# Nanobody substitutions at the helix and strand of TonB

## The starting interface

The starting design was a nanobody (VHH) of 118 residues, modeled against the energy transducer TonB from Paracoccaceae.

Target sequence: MARPEREKAIKAATPDAEPSSSSVEAASTQPQSSAASRAGATDAKAQWGAAIRKRVERRKAYPRAAQGANGEVVVRMVIGTTGSLESVSVTRSSGNVELDKAALAAVRRAGRFPKAPEALEGNRHVFSLPIRFSP

Starting nanobody sequence: EVQLVESGGGLVQPGGSLRLSCAASDYTVILDFMGWYRQAPGKGREFVAAILLNGITLYADSVKGRFTISRDNSKNTVYLQMNSLRAEDTAVYYCAADTIYDPDETYWGQGTQVTVSS

Computed backbone of the complex, before any changes:
Amino acid sequence: MARPEREKAIKAATPDAEPSSSSVEAASTQPQSSAASRAGATDAKAQWGAAIRKRVERRKAYPRAAQGANGEVVVRMVIGTTGSLESVSVTRSSGNVELDKAALAAVRRAGRFPKAPEALEGNRHVFSLPIRFSP
Amino acid sequence: EVQLVESGGGLVQPGGSLRLSCAASDYTVILDFMGWYRQAPGKGREFVAAILLNGITLYADSVKGRFTISRDNSKNTVYLQMNSLRAEDTAVYYCAADTIYDPDETYWGQGTQVTVSS
Repeated sequence: MARPEREKAIKAATPDAEPSSSSVEAASTQPQSSAASRAGATDAKAQWGAAIRKRVERRKAYPRAAQGANGEVVVRMVIGTTGSLESVSVTRSSGNVELDKAALAAVRRAGRFPKAPEALEGNRHVFSLPIRFSP
Repeated sequence: EVQLVESGGGLVQPGGSLRLSCAASDYTVILDFMGWYRQAPGKGREFVAAILLNGITLYADSVKGRFTISRDNSKNTVYLQMNSLRAEDTAVYYCAADTIYDPDETYWGQGTQVTVSS
């Protein structure tokens, strides 16, 4: 399904068939709400994660103390429904302490993130975010 | 304000061992990074080792396999076990600590001298 409502491939074999009850009622009128809800939540979380990454990338600054090192830091973030950052930690070091510090600082400086989409259930959402540094 | 107090420096022969300790005075501050830097005469300060709150460690290439960092989070204390010491390890060793809540603030100890005399 594109957005969940679009997995239209779709019910009716021929979209312009006669107004049969199955074609008319099946069009989009009675989706599998539980399956559609899960697909929508998955897409919504992915889009929300992309927005979170974009916020962090905007605040990322290459630290001069890293002296030109390249590296990637993976951080674990816990974000509440309101977009509040509840915790952040390094789960995979870059091997350079200055890059690891810079990754955490970028997340802290990004501050409040966009609110969680309505399709997501729960109060706390976990993201694993790789942050790459190049001079 | 966090004060870092180092101990354990001294004079040792090549191949010997020393163990440095650094205790933070303020138990209410969460120190996400604790570690050691060193400065030899006429040189800039260089990174030696760090340990994160969750136990992840980092080492400078020059000390890998010889130095081991550890921390006791209940005491806000970091340790550096230095084995197989060499003349080039001679330096003042500084304890350092950081918190992500003040990303521009690094806390520094006053330093402890390590001298490896051949």

Residues are numbered sequentially along each chain, without an antibody numbering scheme. All structures were computed, so every binding effect described here is a prediction rather than a measurement.

The nanobody sat across a target helix, a neighboring strand and the loop between them. In CDR1, Phe33 lay against Val97, Asp100, Lys101 and Leu104 of the helix. Framework residue Phe47 also touched target Val97, and framework Tyr37 hydrogen-bonded to target Glu98.

CDR2 covered the strand and loop through Leu52, Asn54, Ile56 and Leu58. CDR3 followed the helix, where the binder's Asp98 formed a salt bridge with target Lys101 and its Ile100, Tyr101 and Pro103 met target Leu104, Arg108 and Ala105, respectively. Each variant was built on, and compared with, the best design up to that point, called the current lead.

## The loop and the start of the helix

The first variant placed leucine at binder position 33, isoleucine at 58 and tryptophan at 101. These replaced Phe33 on the helix, Leu58 against target Gly95, Asn96 and Val97, and Tyr101 against target Arg108. When they were introduced, predicted binding declined. The nanobody shifted: Leu33 reached only target Val97 and Lys101, Ile58 kept only Val97, and Trp101 found no stable partner. The thinner packing may explain the decline, but no single substitution could be blamed.

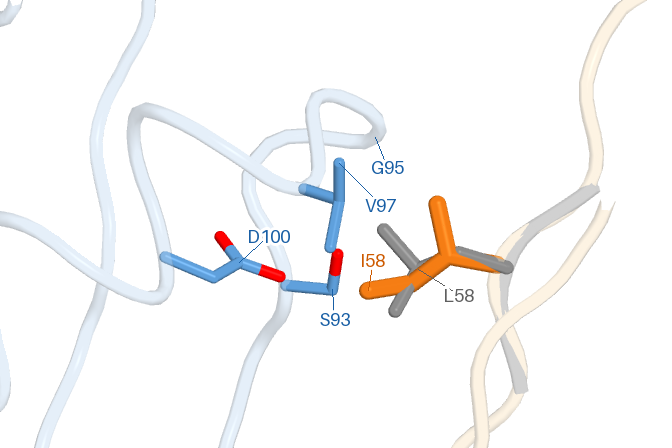
Isoleucine in place of binder Leu58 near target Gly95 and Val97, with the old binder overlaid on the new pose, the old side chain gray, the new one orange and target residues blue. In every panel, a dashed line is a polar contact in that particular model; only those that persist from model to model count as bonds in the text.

The next variant had tyrosine in place of Leu58, the binder residue covering target Gly95, Asn96 and Val97. Under this substitution, computed affinity held roughly steady, and the starting design remained the lead. Tyr58 rested on target Asn96, Val97 and Asp100 and hydrogen-bonded to the aspartate, while binder Asp32 gained a salt bridge to target Arg108. Packing was lost at Gly95, Thr91, Lys101 and Leu104 of the target, which may have offset these gains.

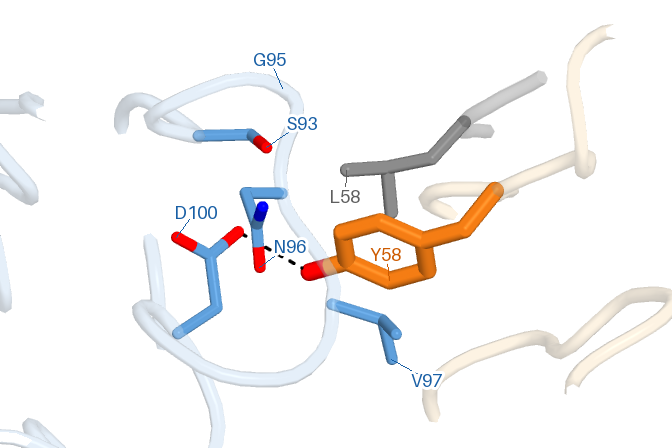
Tyrosine in place of binder Leu58, with target Asn96, Val97 and Asp100.

Aspartate was then tested in place of the same Leu58, over the target loop and Val97. In this variant, the predicted bond with the target was far weaker than in the current lead, and no reliable complex emerged. A short, charged side chain is probably a poor cover for the valine, and it could also be repelled by target Asp100.

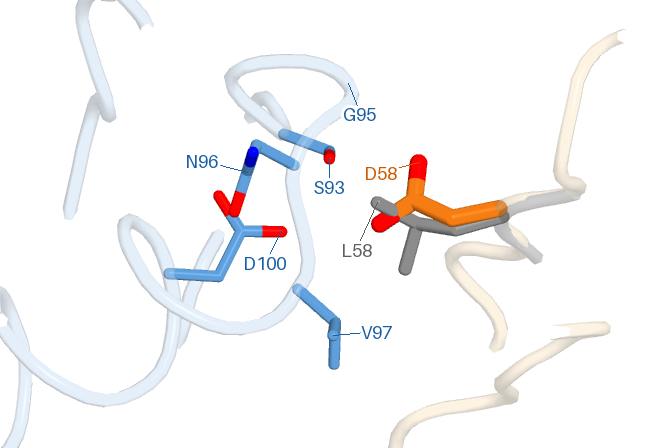
Aspartate in place of binder Leu58, overlaid on the earlier pose near target Asn96, Val97 and Asp100.

Another variant carried aspartate in place of Phe33, whose ring spanned target Val97, Asp100, Lys101 and Leu104. Here, binding was expected to deteriorate sharply. The nanobody could not be placed with confidence. Although target Lys101 offered an opposite charge, burying a carboxylate among nonpolar side chains and next to another aspartate was probably too costly.

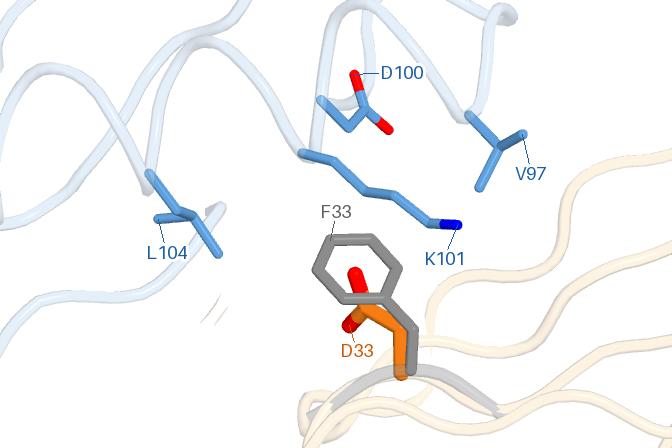
Aspartate in place of binder Phe33, overlaid on the earlier pose with target Val97, Asp100, Lys101 and Leu104.

Threonine in place of Phe33 removed the same ring from the helix face. With this substitution, modeled binding improved, and the variant became the current lead. Thr33 touched only target Lys101, and the nanobody settled into a new position. Binder Asp32 formed a salt bridge with target Arg108 and binder Pro103 reached target Arg109, although packing on Thr91, Asn96 and Leu104 of the target was lost. The smaller, uncharged residue may have allowed a better overall fit along the helix.

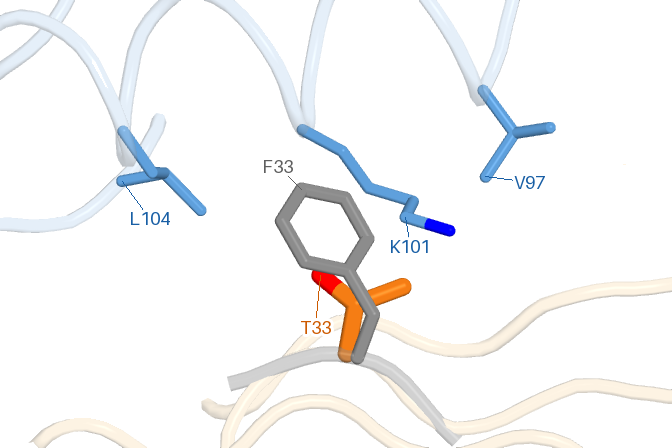
Threonine in place of binder Phe33 near target Val97, Lys101 and Leu104, with the old binder overlaid on the new pose.

## The strand and the basic face of the helix

One variant combined methionine in place of Ala50, histidine in place of Asn54 and tryptophan in place of Asp98. In the lead, these binder residues respectively touched target Val97, hydrogen-bonded to the backbone of target Val90 and paired with target Lys101. Under the combination, predicted affinity fell steeply, and no dependable pose was found. Crowding from the larger side chains and removal of the salt bridge were both plausible causes, but they could not be separated.

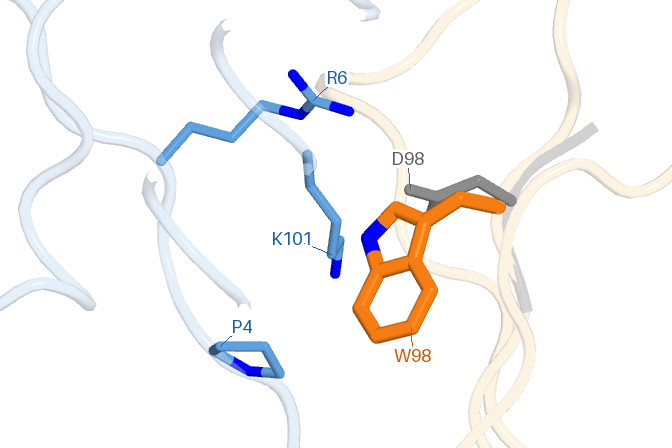
Tryptophan in place of binder Asp98, overlaid on the earlier pose with target Pro4, Arg6 and Lys101.

The next combination was tyrosine in place of Leu52, serine in place of Leu53 and isoleucine in place of Pro103. Binder Leu52 had rested on target Val90, Leu53 had no lasting contact, and Pro103 lay against target Ala105 and Arg109. The modeled bond was stronger than in the current lead, and all three substitutions were carried forward.

In the shifted pose, Tyr52 kept target Val90 and also reached target Asp100, forming a hydrogen bond with it. Ser53 grazed Val88 and Ser89 of the strand, and Ile103 added Arg108 to the helix residues that proline had touched. The wider reach of the tyrosine and isoleucine may have helped, although this variant did not isolate either.

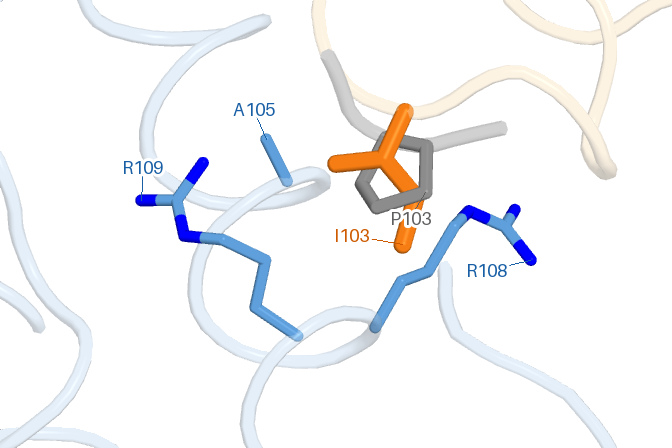
Isoleucine in place of binder Pro103, with target Ala105, Arg108 and Arg109.

A further variant introduced glutamine in place of Thr33, glutamate in place of Ile103 and tyrosine in place of Thr106. Binder Thr33 had lain against target Lys101, Thr106 had hydrogen-bonded to that lysine, and Ile103 had covered target Ala105, Arg108 and Arg109. Binding was predicted to deteriorate severely, with no trustworthy pose. Larger residues may have crowded the lysine, or glutamate may have been a poor replacement for nonpolar packing despite the nearby arginines.

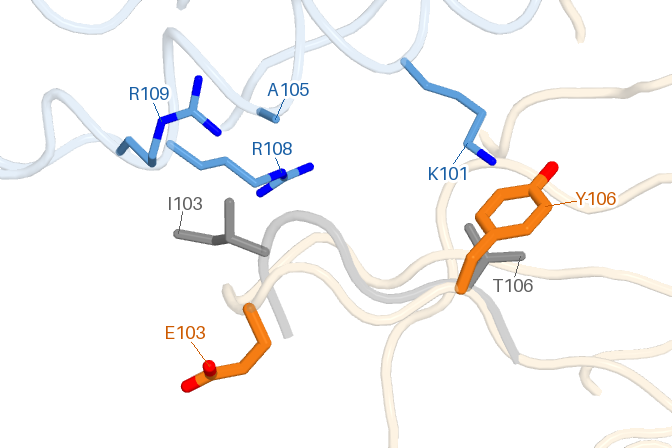
Glutamate in place of binder Ile103 and tyrosine in place of binder Thr106, overlaid on the earlier pose with target Lys101, Ala105, Arg108 and Arg109.

Glycine was tested in place of Asn54, the binder residue hydrogen-bonded to the backbone of target Val90. When it was introduced, computed binding improved, and this variant took over as the lead. Gly54 only brushed target Ser89, but the pose adjusted and binder Ile56 came to rest on target Val90. Glycine permits backbone angles that are difficult for other residues, so it may have let CDR2 fit the strand well enough to outweigh the lost hydrogen bond.

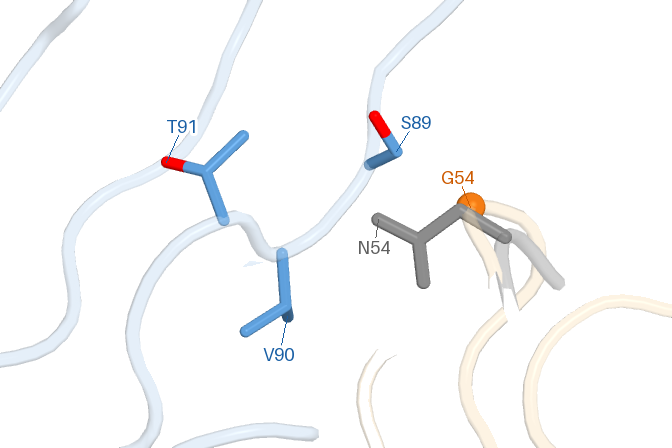
Glycine in place of binder Asn54, with target Ser89, Val90 and Thr91.

Tyrosine in place of Asp32 altered the binder residue that formed a salt bridge with target Arg108. Under this substitution, predicted affinity dropped sharply. Tyr32 made no consistent contact, and the nanobody moved, losing the contacts of its Thr33 and Thr106 with target Lys101 and of its Ile56 with target Val90. These distant losses suggested that the charge pair helped to orient the whole binder.

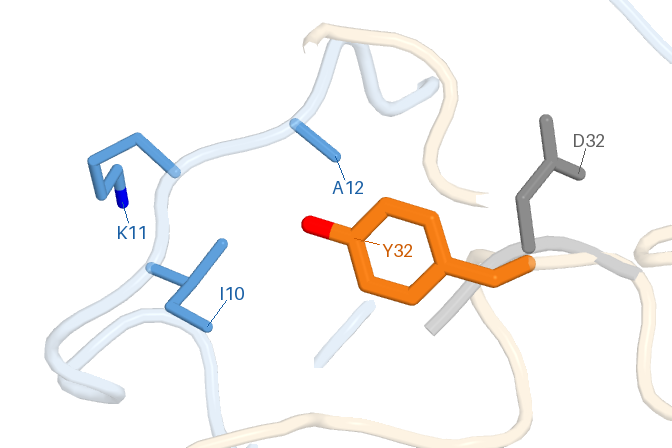
Tyrosine in place of binder Asp32 near target Ile10, Lys11 and Ala12, with the old binder overlaid on the new pose.

## Side chains along the helix and its junction with the strand

Leucine in place of Tyr52 restored the original binder residue where the tyrosine had touched target Val90 and hydrogen-bonded to target Asp100. The computed bond was weaker than in the current lead. Leu52 still lay against both residues but could not form the hydrogen bond. Binder Leu58 also lost target Asn96, while new packing appeared on target Val97 and Arg92. The comparison supported a contribution from tyrosine itself, probably through its hydroxyl.

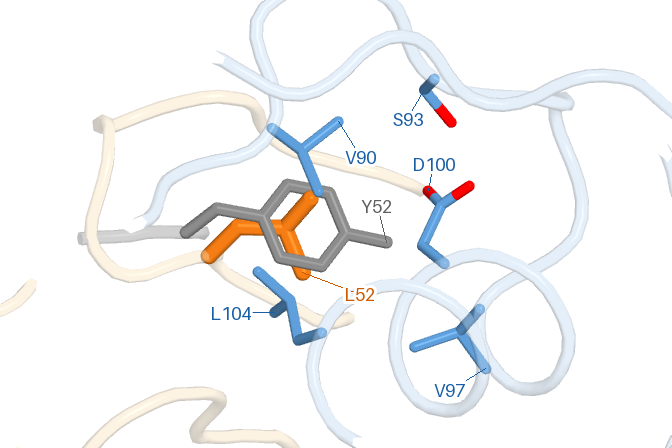
Leucine in place of binder Tyr52, with target Val90, Asp100 and their neighbors.

Valine in place of Thr33 exchanged a hydroxyl for a methyl group on the binder side chain resting against target Lys101. For this variant, binding was expected to deteriorate. The pose shifted and Val33 only skimmed target Lys101 and Leu104, although the binder's Asp98 and Ile100 gained packing on those residues. Since valine and threonine are similar in size, some polarity appeared useful here, though no hydrogen bond from Thr33 was identified.

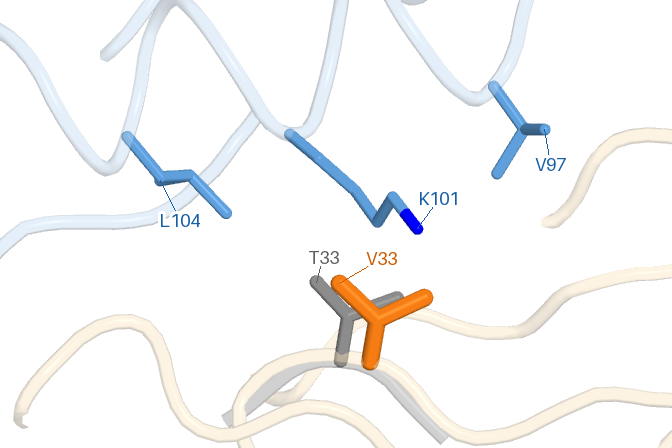
Valine in place of binder Thr33, with target Val97, Lys101 and Leu104.

Valine was also tested in place of Ile103, which covered target Ala105, Arg108 and Arg109. When it was introduced, predicted binding was about unchanged, and the lead kept isoleucine. Val103 touched the same residues. Either branched side chain seemed adequate to cover the alanine and, presumably, the hydrocarbon stems of the arginines.

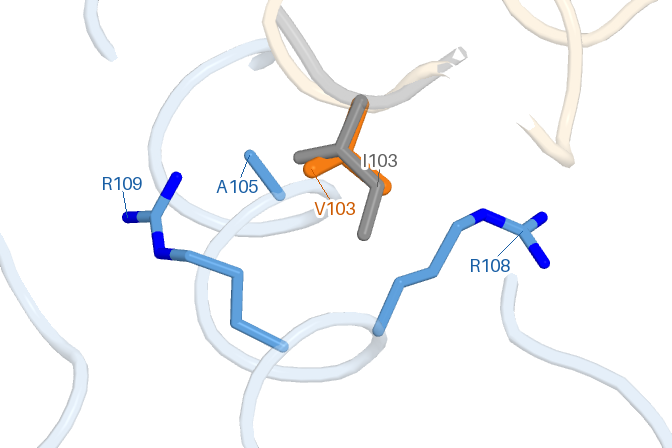
Valine in place of binder Ile103, with target Ala105, Arg108 and Arg109.

Another variant combined proline in place of Thr33, leucine in place of Tyr52 and proline in place of Ile103. The outgoing binder residues had contacted, in turn, target Lys101, the Val90 and Asp100 pair, and the patch of Ala105, Arg108 and Arg109. Under these substitutions, modeled affinity went down. Each replacement kept its packing partners in a shifted pose, but the hydrogen bond to target Asp100 disappeared. Leu52 alone had already lowered predicted binding, so the effect of the prolines remained unresolved.

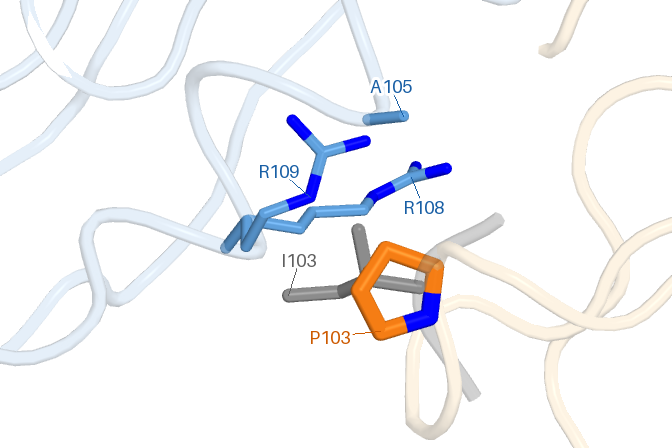
Proline in place of binder Ile103 near target Ala105, Arg108 and Arg109, with the old binder overlaid on the new pose.

Glycine in place of Thr106 removed a binder side chain at a position that hydrogen-bonded to target Lys101. The predicted bond with the target was weaker than in the current lead. Gly106 had no persistent contact, and binder Ile56 slipped off target Val90. The missing hydrogen bond was the simplest explanation, although a more flexible CDR3 could also have contributed.

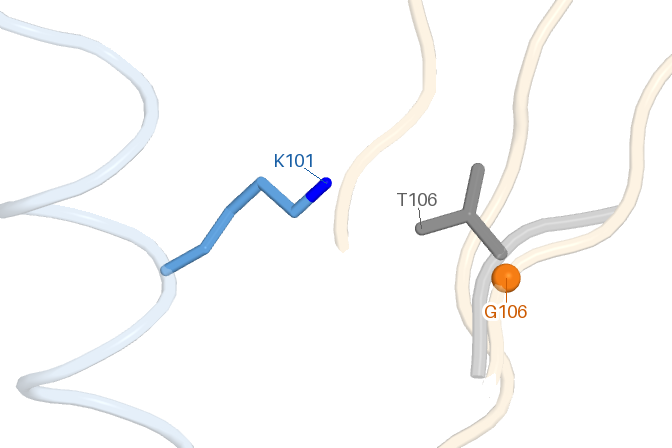
Glycine in place of binder Thr106, with target Lys101.

The next variant had valine in place of Ala50, phenylalanine in place of Ile56 and glutamine in place of Ile100. Binder Ala50 had lightly touched target Val97, Ile56 had covered target Val90 and Thr91, and Ile100 had lain against target Arg108. Binding was predicted to deteriorate greatly. Val50 pressed against Val97 and Gln100 kept Arg108, while Phe56 met Thr91 and Ser93 but left Val90. These modest changes in contact did not account for so large a decline.

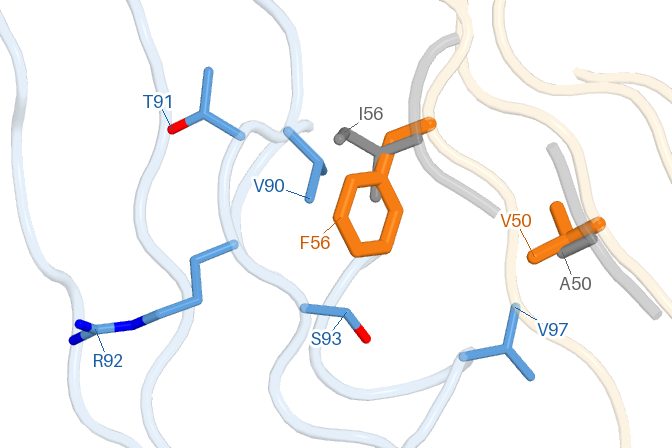
Phenylalanine in place of binder Ile56 and valine in place of binder Ala50, with target Val90, Thr91, Ser93 and Val97.

Histidine was tested in place of Tyr52, the binder residue linking target Val90 and Asp100. When it was introduced, computed binding declined steeply, and no credible pose remained. Histidine may have been too short to reproduce the hydrogen bond to the aspartate and too polar to cover the valine as leucine had.

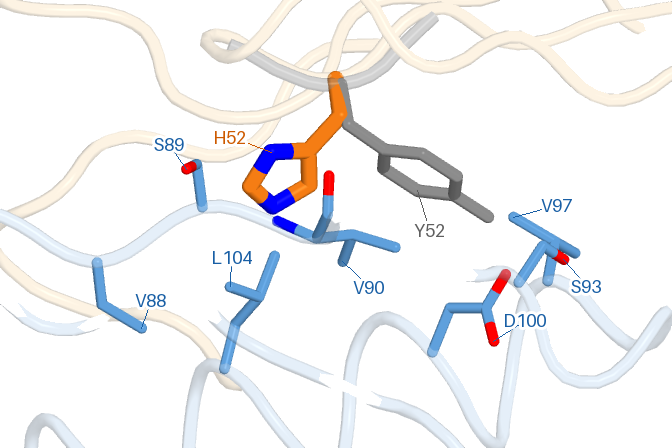
Histidine in place of binder Tyr52, overlaid on the earlier pose with target Val90, Asp100 and surrounding residues.

## The resulting interface

The best design overall was the lead established by the Gly54 variant. It differed from the start by Thr33, Tyr52, Ser53, Gly54 and Ile103. Its predicted binding was far stronger than that of the starting nanobody, and its interface was modeled with confidence.

Final nanobody sequence: EVQLVESGGGLVQPGGSLRLSCAASDYTVILDTMGWYRQAPGKGREFVAAIYSGGITLYADSVKGRFTISRDNSKNTVYLQMNSLRAEDTAVYYCAADTIYDIDETYWGQGTQVTVSS

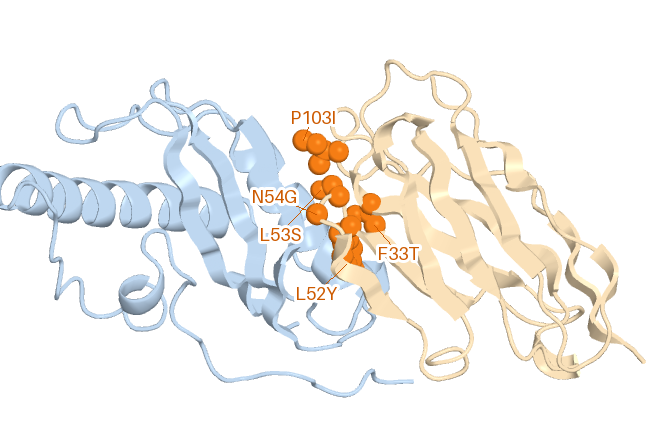
The final complex, with the target pale blue, the binder pale orange and side chains that differ from the start shown as orange spheres.

On the basic face of the helix, the predictions favored acidic and small polar partners. The binder's Asp32, Asp98 and Asp104 paired with target Arg108, Lys101 and Arg109, respectively, although Asp104 was never varied and Asp98 only in combination. Threonine was preferred at binder positions 33 and 106, both beside target Lys101. Isoleucine or valine served at binder position 103, over target Ala105 and the arginines.

Toward the strand and loop, the predictions favored largely nonpolar cover, with the binder's Ile56 on target Val90 and Thr91 and its Phe47 and Leu58 on target Val97. Tyrosine was tolerated at binder position 58 and preferred at 52, where it joined packing on target Val90 to a hydrogen bond with target Asp100. Glycine suited binder position 54 better than asparagine.

The substitutions most clearly disfavored in the binder were aspartate at 33 or 58, histidine at 52 and tyrosine at 32. Valine at 33, leucine at 52 and glycine at 106 carried smaller predicted costs. Overall, the models favored acidic groups beside the target's lysine and arginines and away from the nonpolar surface around its Val97.